# Fitting a minibinder to a glyoxalase-family protein

A phenylalanine on one of the target's β-strands sits at the heart of this site, touched by both the sheet and the helices of a 76-residue minibinder. The target is a glyoxalase/fosfomycin resistance/dioxygenase domain-containing protein from Bacteroidota, possibly just one domain of it. All structures and outcomes here are computed predictions, judged at the interface rather than measured.

Target sequence: MTNDKLNIGPVSLKPFVPALDFELSKKFYQDIGFQLEWSDGNLAHLQTGTCGFLLQNYFVEDFANNMVLHLTVNRCEDLYKILKATISKYSFPVYLEEITMKEWGVRDFVFKDPSGVMWRVAEIKKENTI

Starting binder: SKKKYSIEVKEIPFEEGIKAFAIIITNKDNPKKKVVSVVFLLDYNNKKLSSEEIIKILEKMGEEALKSPYFVKLLQ

Folding the sequences together gives this model.
């Protein structure tokens, strides 16, 4: 008897991320701390720790500019400072918001990659109790 | 020739103001070999894509990924 409710057994989850300029996007993500695991002309695997995604040489403006990725980090300042320094290396404006504390006790900020893909970066919430 | 891989895109119920979609690419010859992705889109402003348009874009992205030998190795 075939079980139609199979446990899918995920090993990893990697969003597809579009790119207007594929080589520029590959450089951008490496500059902010992702490692390029492999690439060909159409697809690149970018990874940091256990978090990764598949950058794709494909672009639809209304899709890319409405897409959102969420990344939880140990400290917002670590990635924020890298982004500030990285933005200064590029001749185009890169969208970067200031770190803010939310009323639910989490600090976060937003940036957009060169293709307009939004990332929300949130700091892991620390326990109030021991 | 017969297609070896399938691409399935499903809209997933999620929070108000956010659309979520699952992309499942399966090796038909070995159906336990699959890649799963999830994409979230903010569902606001004047530049809205319909769910049908988003599904077609994601299906195309899946088809393009299958052109990469590196990606296909994930399904072997």
């Amino acid at each position: 008897m075939t079980n139609d409710k199979l446990n899918i057994g995920p090993v990893s989850l990697k969003p597809f991320v579009p790119a207007l300029d594929f080589e520029l996007s590959k450089k951008f993500y490496q500059d902010i701390g992702f490692q390029l695991e492999w690439s060909d002309g159409n697809l690149a695997h970018l990874q940091t720790g256990t978090c990764g995604f598949l950058l794709q040489n494909y672009f639809v403006e209304d899709f890319a500019n409405n897409m959102v990725l969420h990344l939880t980090v140990n400290r917002c300042e670590d990635l924020y400072k890298i982004l500030k320094a990285t933005i200064s290396k590029y001749s185009f404006p890169v969208y970067l918001e200031e770190i803010t504390m939310k009323e639910w006790g989490v600090r976060d900020f937003v940036f957009k990659d060169p293709s307009g893909v939004m990332w929300r970066v949130a700091e892991i919430k620390k326990e109030n109790t021991i | 020739s017969k297609k070896k891989y399938s691409i399935e895109v499903k809209e997933i119920p999620f929070e108000e103001g956010i659309k979520a979609f699952a992309i499942i690419i399966t090796n038909k010859d070995n159906p336990k070999k699959k890649v799963v992705s999830v994409v979230f889109l903010l569902d606001y402003n004047n530049k809205k894509l319909s769910s049908e348009e988003i599904i077609k874009i994601l299906e195309k992205m899946g088809e393009e990924a299958l052109k990469s030998p590196y990606f296909v190795k994930l399904l072997q």

That phenylalanine is target F16, met by binder I25, M61, A65 and F71. The binder's third strand pairs with the target backbone, F40 with target V68 and L42 with target N66, while its first helix lies against target Y58, V60 and F63. Each candidate is made from the parent, the best design so far.

## N45D, M61L and A65L

With N45D, M61L and A65L, the candidate is a poorer predicted binder and is dropped. In the parent, loop residue N45 hydrogen-bonds to target N66, and helix residues M61 and A65 cover target F16. The leucines may fit badly there, but the candidate cannot be placed reliably, and no mutation can be singled out.

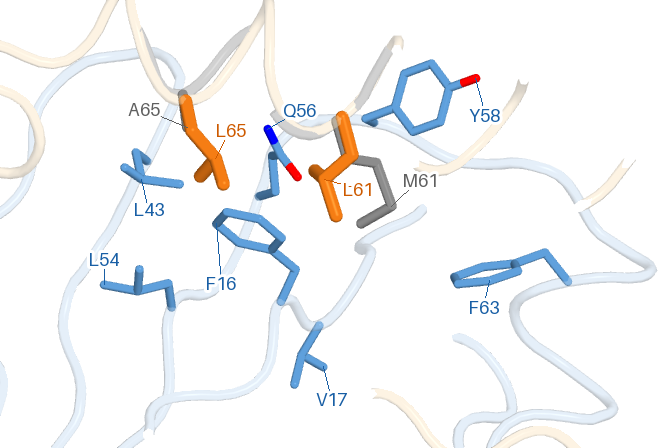
M61L and A65L laid onto the parent's pose near target F16, Q56 and F63, with old side chains gray, new ones orange and target residues blue. Here and below, any dashes link polar atoms that lie close in one sampled model; the description keeps to bonds found in a majority of the models.

## K34P and M61Q

K34P with M61Q comes out ahead in the prediction and becomes the parent. Loop position 34 has no lasting target contact either way. Q61 keeps the backbone hydrogen bond to target Q56 and lies against Q56 and Y58, giving up methionine's contacts with target F16, P18 and F63 in this model. An amide may suit this partly polar edge, or proline may stiffen the loop.

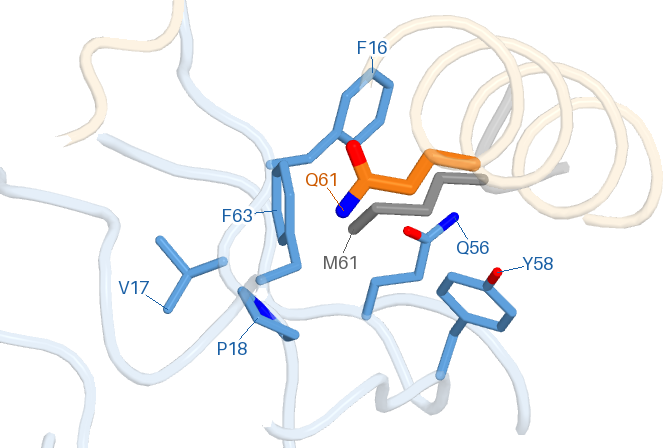
M61Q beside target F16, Q56, Y58 and F63.

## I25M

I25M is a poorer predicted binder, so isoleucine stays. From the second strand, I25 rests on target F16. A rigid, β-branched side chain may support strand and ring better than flexible methionine, though the mutant's pose is too uncertain to confirm this.

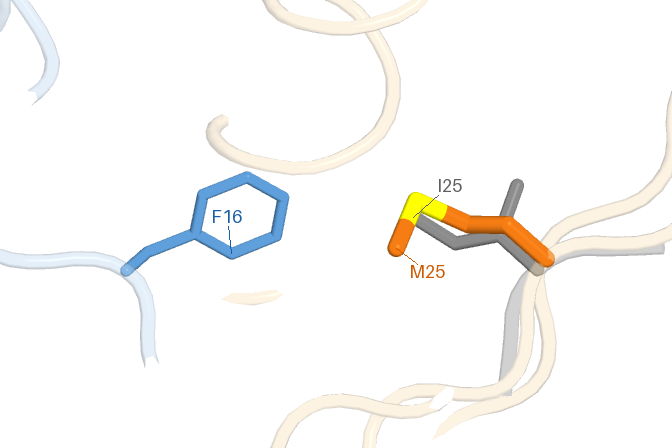
I25M beside target F16.

## K32M

K32M comes out about level in the prediction and is not kept. Neither side chain at this loop position holds onto the target. Elsewhere, binder N45 gains a hydrogen bond to the backbone of target N65, without evident benefit.

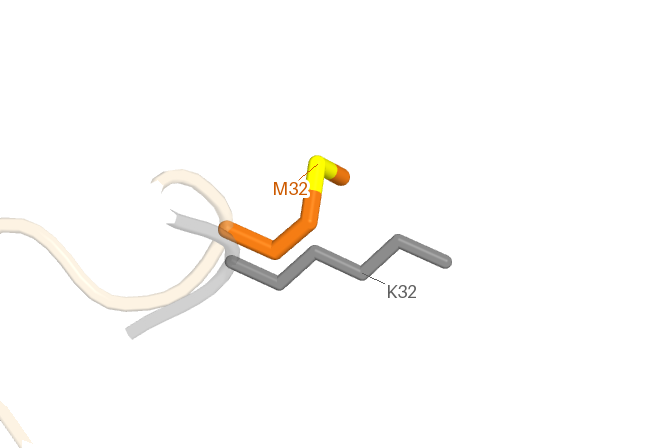
K32M, with no target residue close enough to draw.

## K32Y

K32Y leaves predicted binding essentially unchanged, and the parent stands. Tyrosine finds no steady partner either, which suggests that this position matters little to the interface.

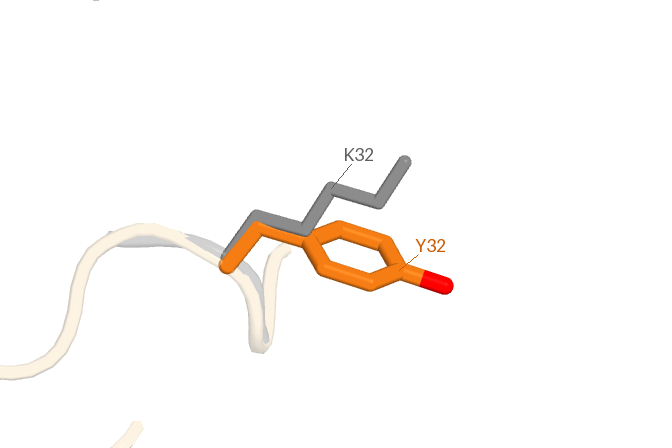
K32Y, with no target residue within drawing range.

## Y70E

Y70E makes a better predicted binder and is carried forward. In the second helix, tyrosine lies across target W38, S39 and D40, whereas glutamate touches only W38. The lost contacts do not explain the gain, although a negative charge near the start of a helix can stabilize it.

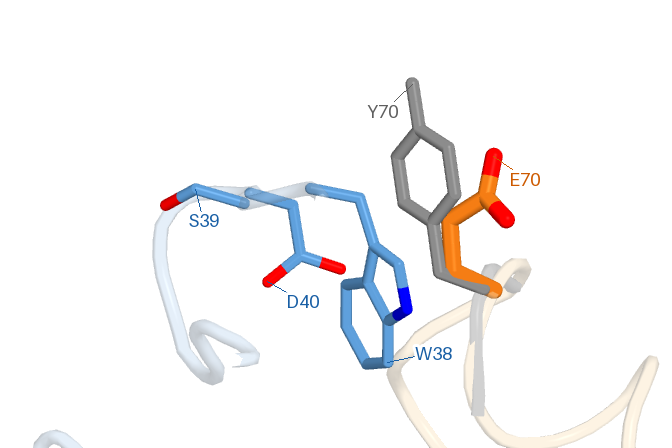
Y70E beside target W38, S39 and D40.

## F40R, L42R and K47F

Together, F40R, L42R and K47F fall far behind in the prediction and are discarded. The parent's F40 and L42 pair with the backbone of target V68 and N66, and loop residue K47 makes a backbone hydrogen bond to target N66. No dependable pose emerges to show what becomes of these bonds.

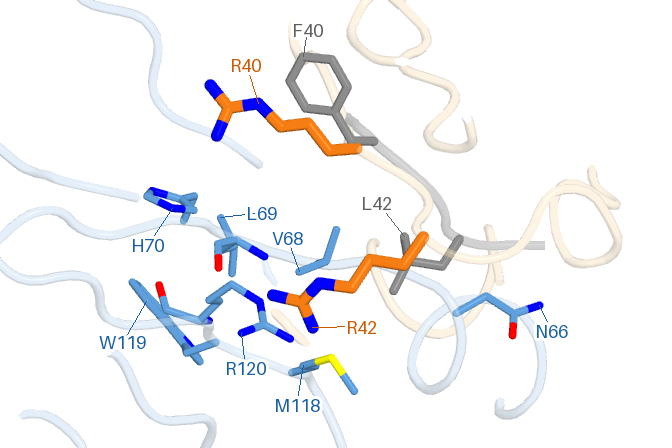
F40R and L42R laid onto the parent's pose near target N66, V68, H70 and M118.

## K47F

K47F alone is a poorer predicted binder, and lysine stays. The backbone hydrogen bond to target N66 gives way to simple packing against that residue. A phenyl ring is probably a poor match for the polar surface around target D62 and N66.

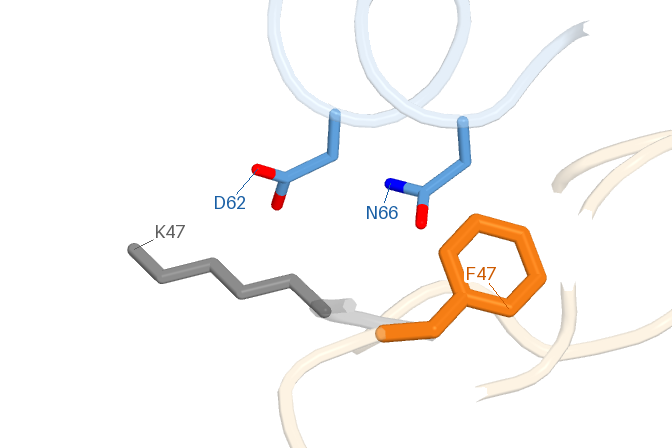
K47F beside target D62 and N66.

## E70I

E70I comes out behind in the prediction, so glutamate remains. Isoleucine still touches target W38 and adds a backbone hydrogen bond to target D40. Binder E64, K67 and L74 also gain contacts, while binder V36 loses target L13. The added contacts do not account for the result; as with tyrosine, the missing charge may matter more.

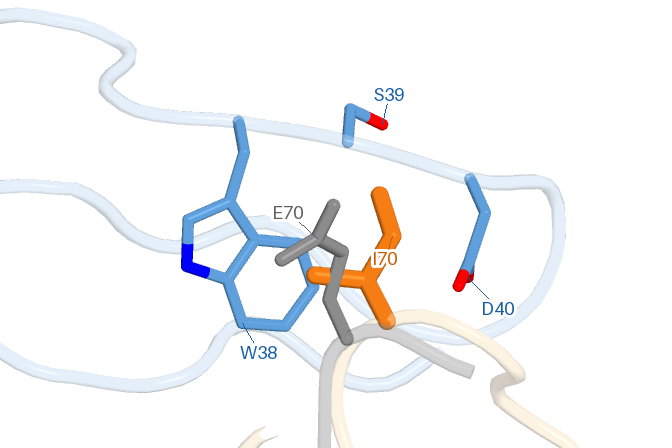
E70I beside target W38, S39 and D40.

## F40R, K47F and S51N

The candidate carrying F40R, K47F and S51N is a much poorer predicted binder and is set aside. In the parent, positions 40 and 47 make backbone bonds to target V68 and N66, while S51 in the first helix has no steady partner. The new arrangement is uncertain. K47F is unfavorable alone, but the others' shares are unknown.

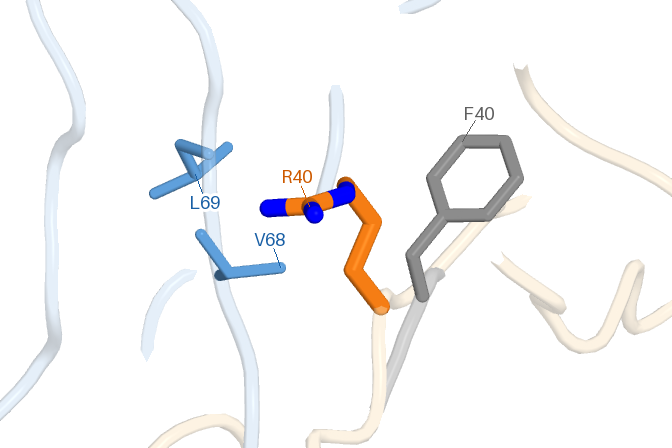
F40R laid onto the parent's pose near target V68 and L69.

## L42R

On its own, L42R comes out far behind in the prediction, and the parent is unchanged. Arginine preserves the backbone pairing with target N66 but loses leucine's packing against target V68. In this setting, it seems to trade a hydrophobic contact for a charge with no partner.

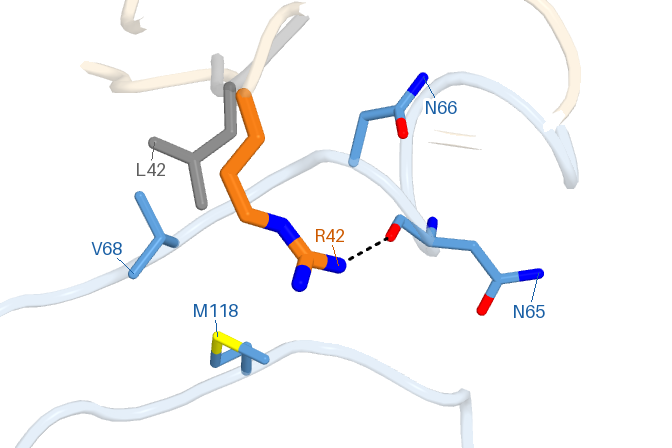
L42R among target N65, N66, V68 and M118.

## N45P, E64L and K67Q

N45P, E64L and K67Q give a better predicted binder, which becomes the parent. In the first helix, E64 only grazes target Q56, whereas L64 settles against target Y58. Position 67 loses a faint contact with target N42, and position 45 has no steady contact before or after. Leucine on an aromatic ring is a plausible source of the gain, but no candidate isolates it.

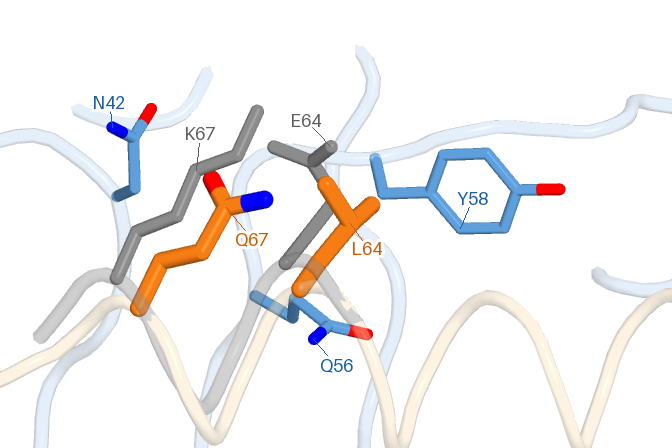
E64L and K67Q near target N42, Q56 and Y58.

## F40L and Q61V

F40L with Q61V lands far behind in the prediction and is dropped. L40 keeps the pairing with target V68 and adds packing there. In this parent Q61 reaches target F16, Q56, Y58 and F63, and valine loses F63. Its short, β-branched side chain may also suit the helix poorly, though F40L could contribute.

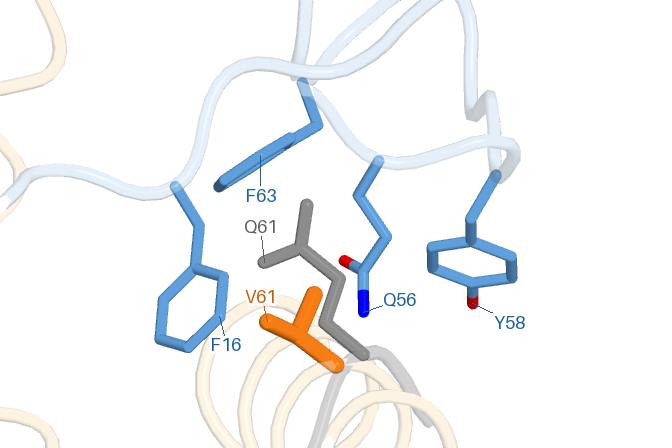
Q61V among target F16, Q56, Y58 and F63.

## V36I and L64F

Combining V36I and L64F yields a much poorer predicted binder, and neither is kept. Strand position 36 just brushes target S12, L13 and K14 with either side chain. F64 spreads beyond target Y58 to N42 and Q56. The ring may crowd those polar residues, but the contacts leave the cause open.

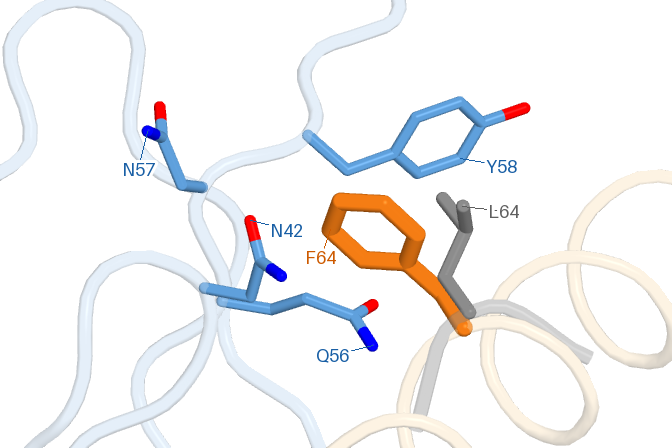
L64F beside target N42, Q56 and Y58.

## V38I, I54W and Q61I

V38I, I54W and Q61I come out far behind in the prediction, leaving the parent in place. I38 sits more firmly on target L13, and helix residue W54 reaches target D62, F63 and N66. However, I61 stops packing against target Q56, while binder I25, V39 and L49 lose target F16, M67 and F63, respectively. The added bulk may displace existing contacts.

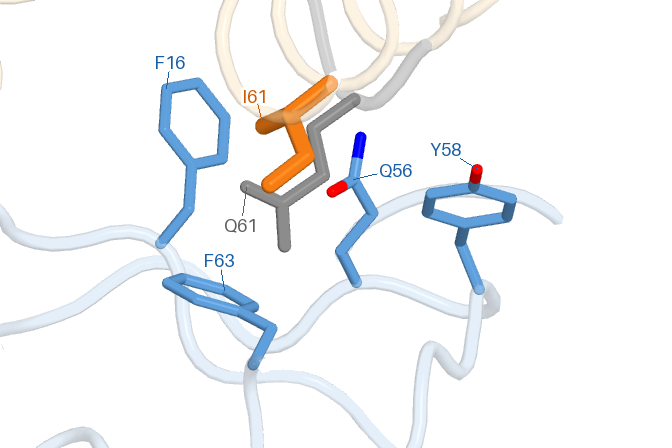
Q61I among target F16, Q56, Y58 and F63.

## S37E, K47H and L64A

With S37E, K47H and L64A, the candidate is a far poorer predicted binder and goes no further. The parent's S37, on the third strand, hydrogen-bonds to the backbone of target K14 and F16; K47 skims target N66, and L64 covers target Y58. Glutamate may be too large and alanine too small, but there is no trustworthy pose to check.

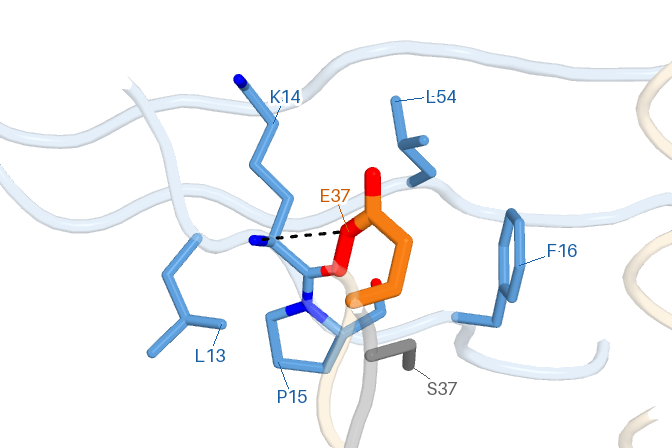
S37E beside target K14, P15 and F16.

## V36L and A65P

The prediction puts V36L with A65P far behind, and the parent stands. V36 lightly touches target S12 to K14, and A65 sits against target F16. The candidate's placement is unresolved. Proline lacks the amide hydrogen a helix uses, so distortion beside target F16 is a reasonable guess.

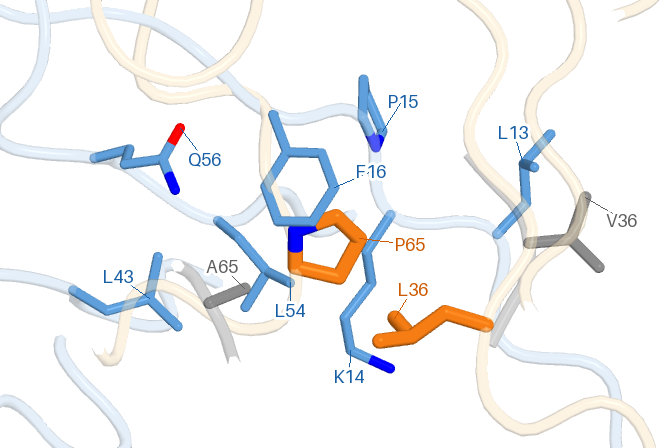
V36L and A65P laid onto the parent's pose near target L13, K14, F16 and L43.

## S37V and K60Q

S37V plus K60Q is a much poorer predicted binder and is not retained. Helix position 60 touches target Y58 either way. V37 lies against target K14, P15 and F16 but lacks serine's hydrogen bonds, and binder I23 replaces I25 on target F16. Losing the hydroxyl is the likelier cause, since it may leave target backbone groups unsatisfied.

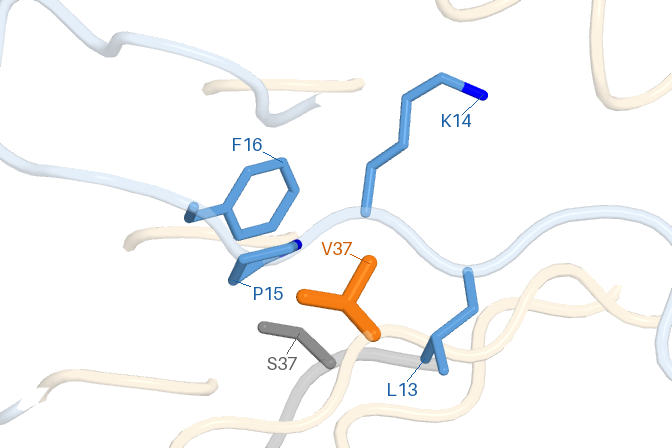
S37V beside target L13, K14, P15 and F16.

## F40R and L42R

F40R with L42R comes out ahead in the prediction, and both are kept. The backbone pairing survives, and R40 adds a hydrogen bond to target H70. R42 bonds to the backbone of target N65 and N66 while lying along target V68 and M118, and binder N46 gains a hydrogen bond to target N65.

Here arginine 42 has polar partners and packing that it lacks as a lone mutation. R40 may help position it, but the parent has also acquired N45P, E64L and K67Q since then. The earlier candidate with both arginines lacks those mutations and carries K47F, so context probably matters.

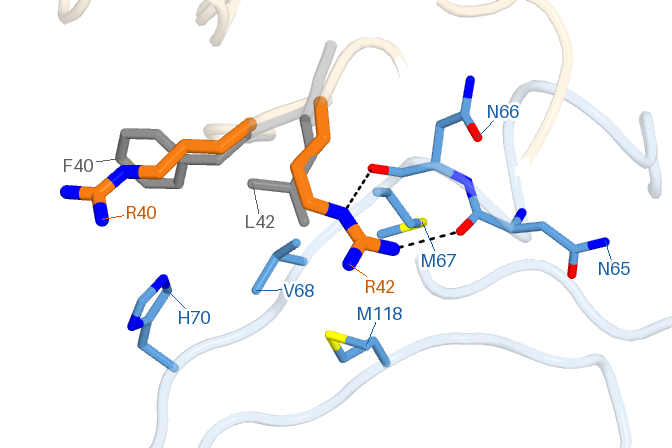
F40R and L42R among target N65, N66, V68, H70 and M118.

## The final design

This last candidate is the best overall and a far better predicted binder than the start, with a confidently modelled interface. It carries K34P, F40R, L42R, N45P, M61Q, E64L, K67Q and Y70E.

Final binder: SKKKYSIEVKEIPFEEGIKAFAIIITNKDNPKKPVVSVVRLRDYPNKKLSSEEIIKILEKQGELALQSPEFVKLLQ

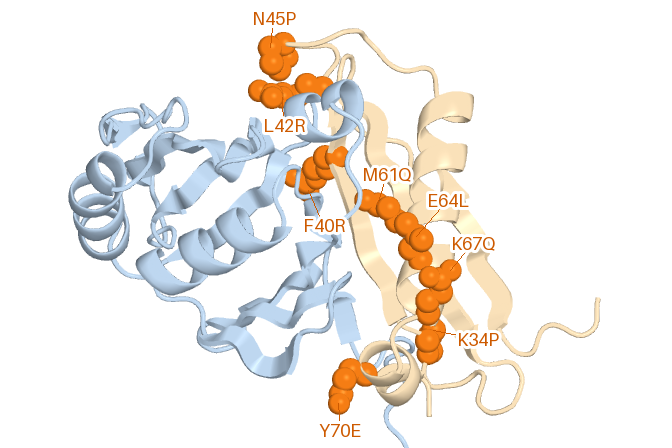
The final complex, with the target pale blue, the binder pale orange and side chains that differ from the start as orange spheres.

## What this target wants

The predictions favor a binder strand anchored by backbone pairing: V36 with target S12 and K14, and positions 40 and 42 with target V68 and N66. Between them, position 37 appears to need a small hydrogen-bonding side chain, serine. Arginines at 40 and 42 are favored together in the final background, where both find partners.

Around that strand, the favored design covers target F16 with binder I25, A65 and F71, and target F63 with the aliphatic binder residues L41, L49, I57 and L58. Glutamine at 61 and leucine at 64 face target Y58, although neither is tested alone. Beside target W38, glutamate at 70 is preferred to tyrosine or isoleucine.

The predictions argue against methionine at 25, phenylalanine at 47 and an unpartnered arginine at 42. Less directly, combined mutations warn against replacing S37, β-branching at 61, phenylalanine or alanine at 64, and leucine or proline at 65. Extra hydrophobic contact is no dependable gain here, especially when it costs a hydrogen bond or existing packing.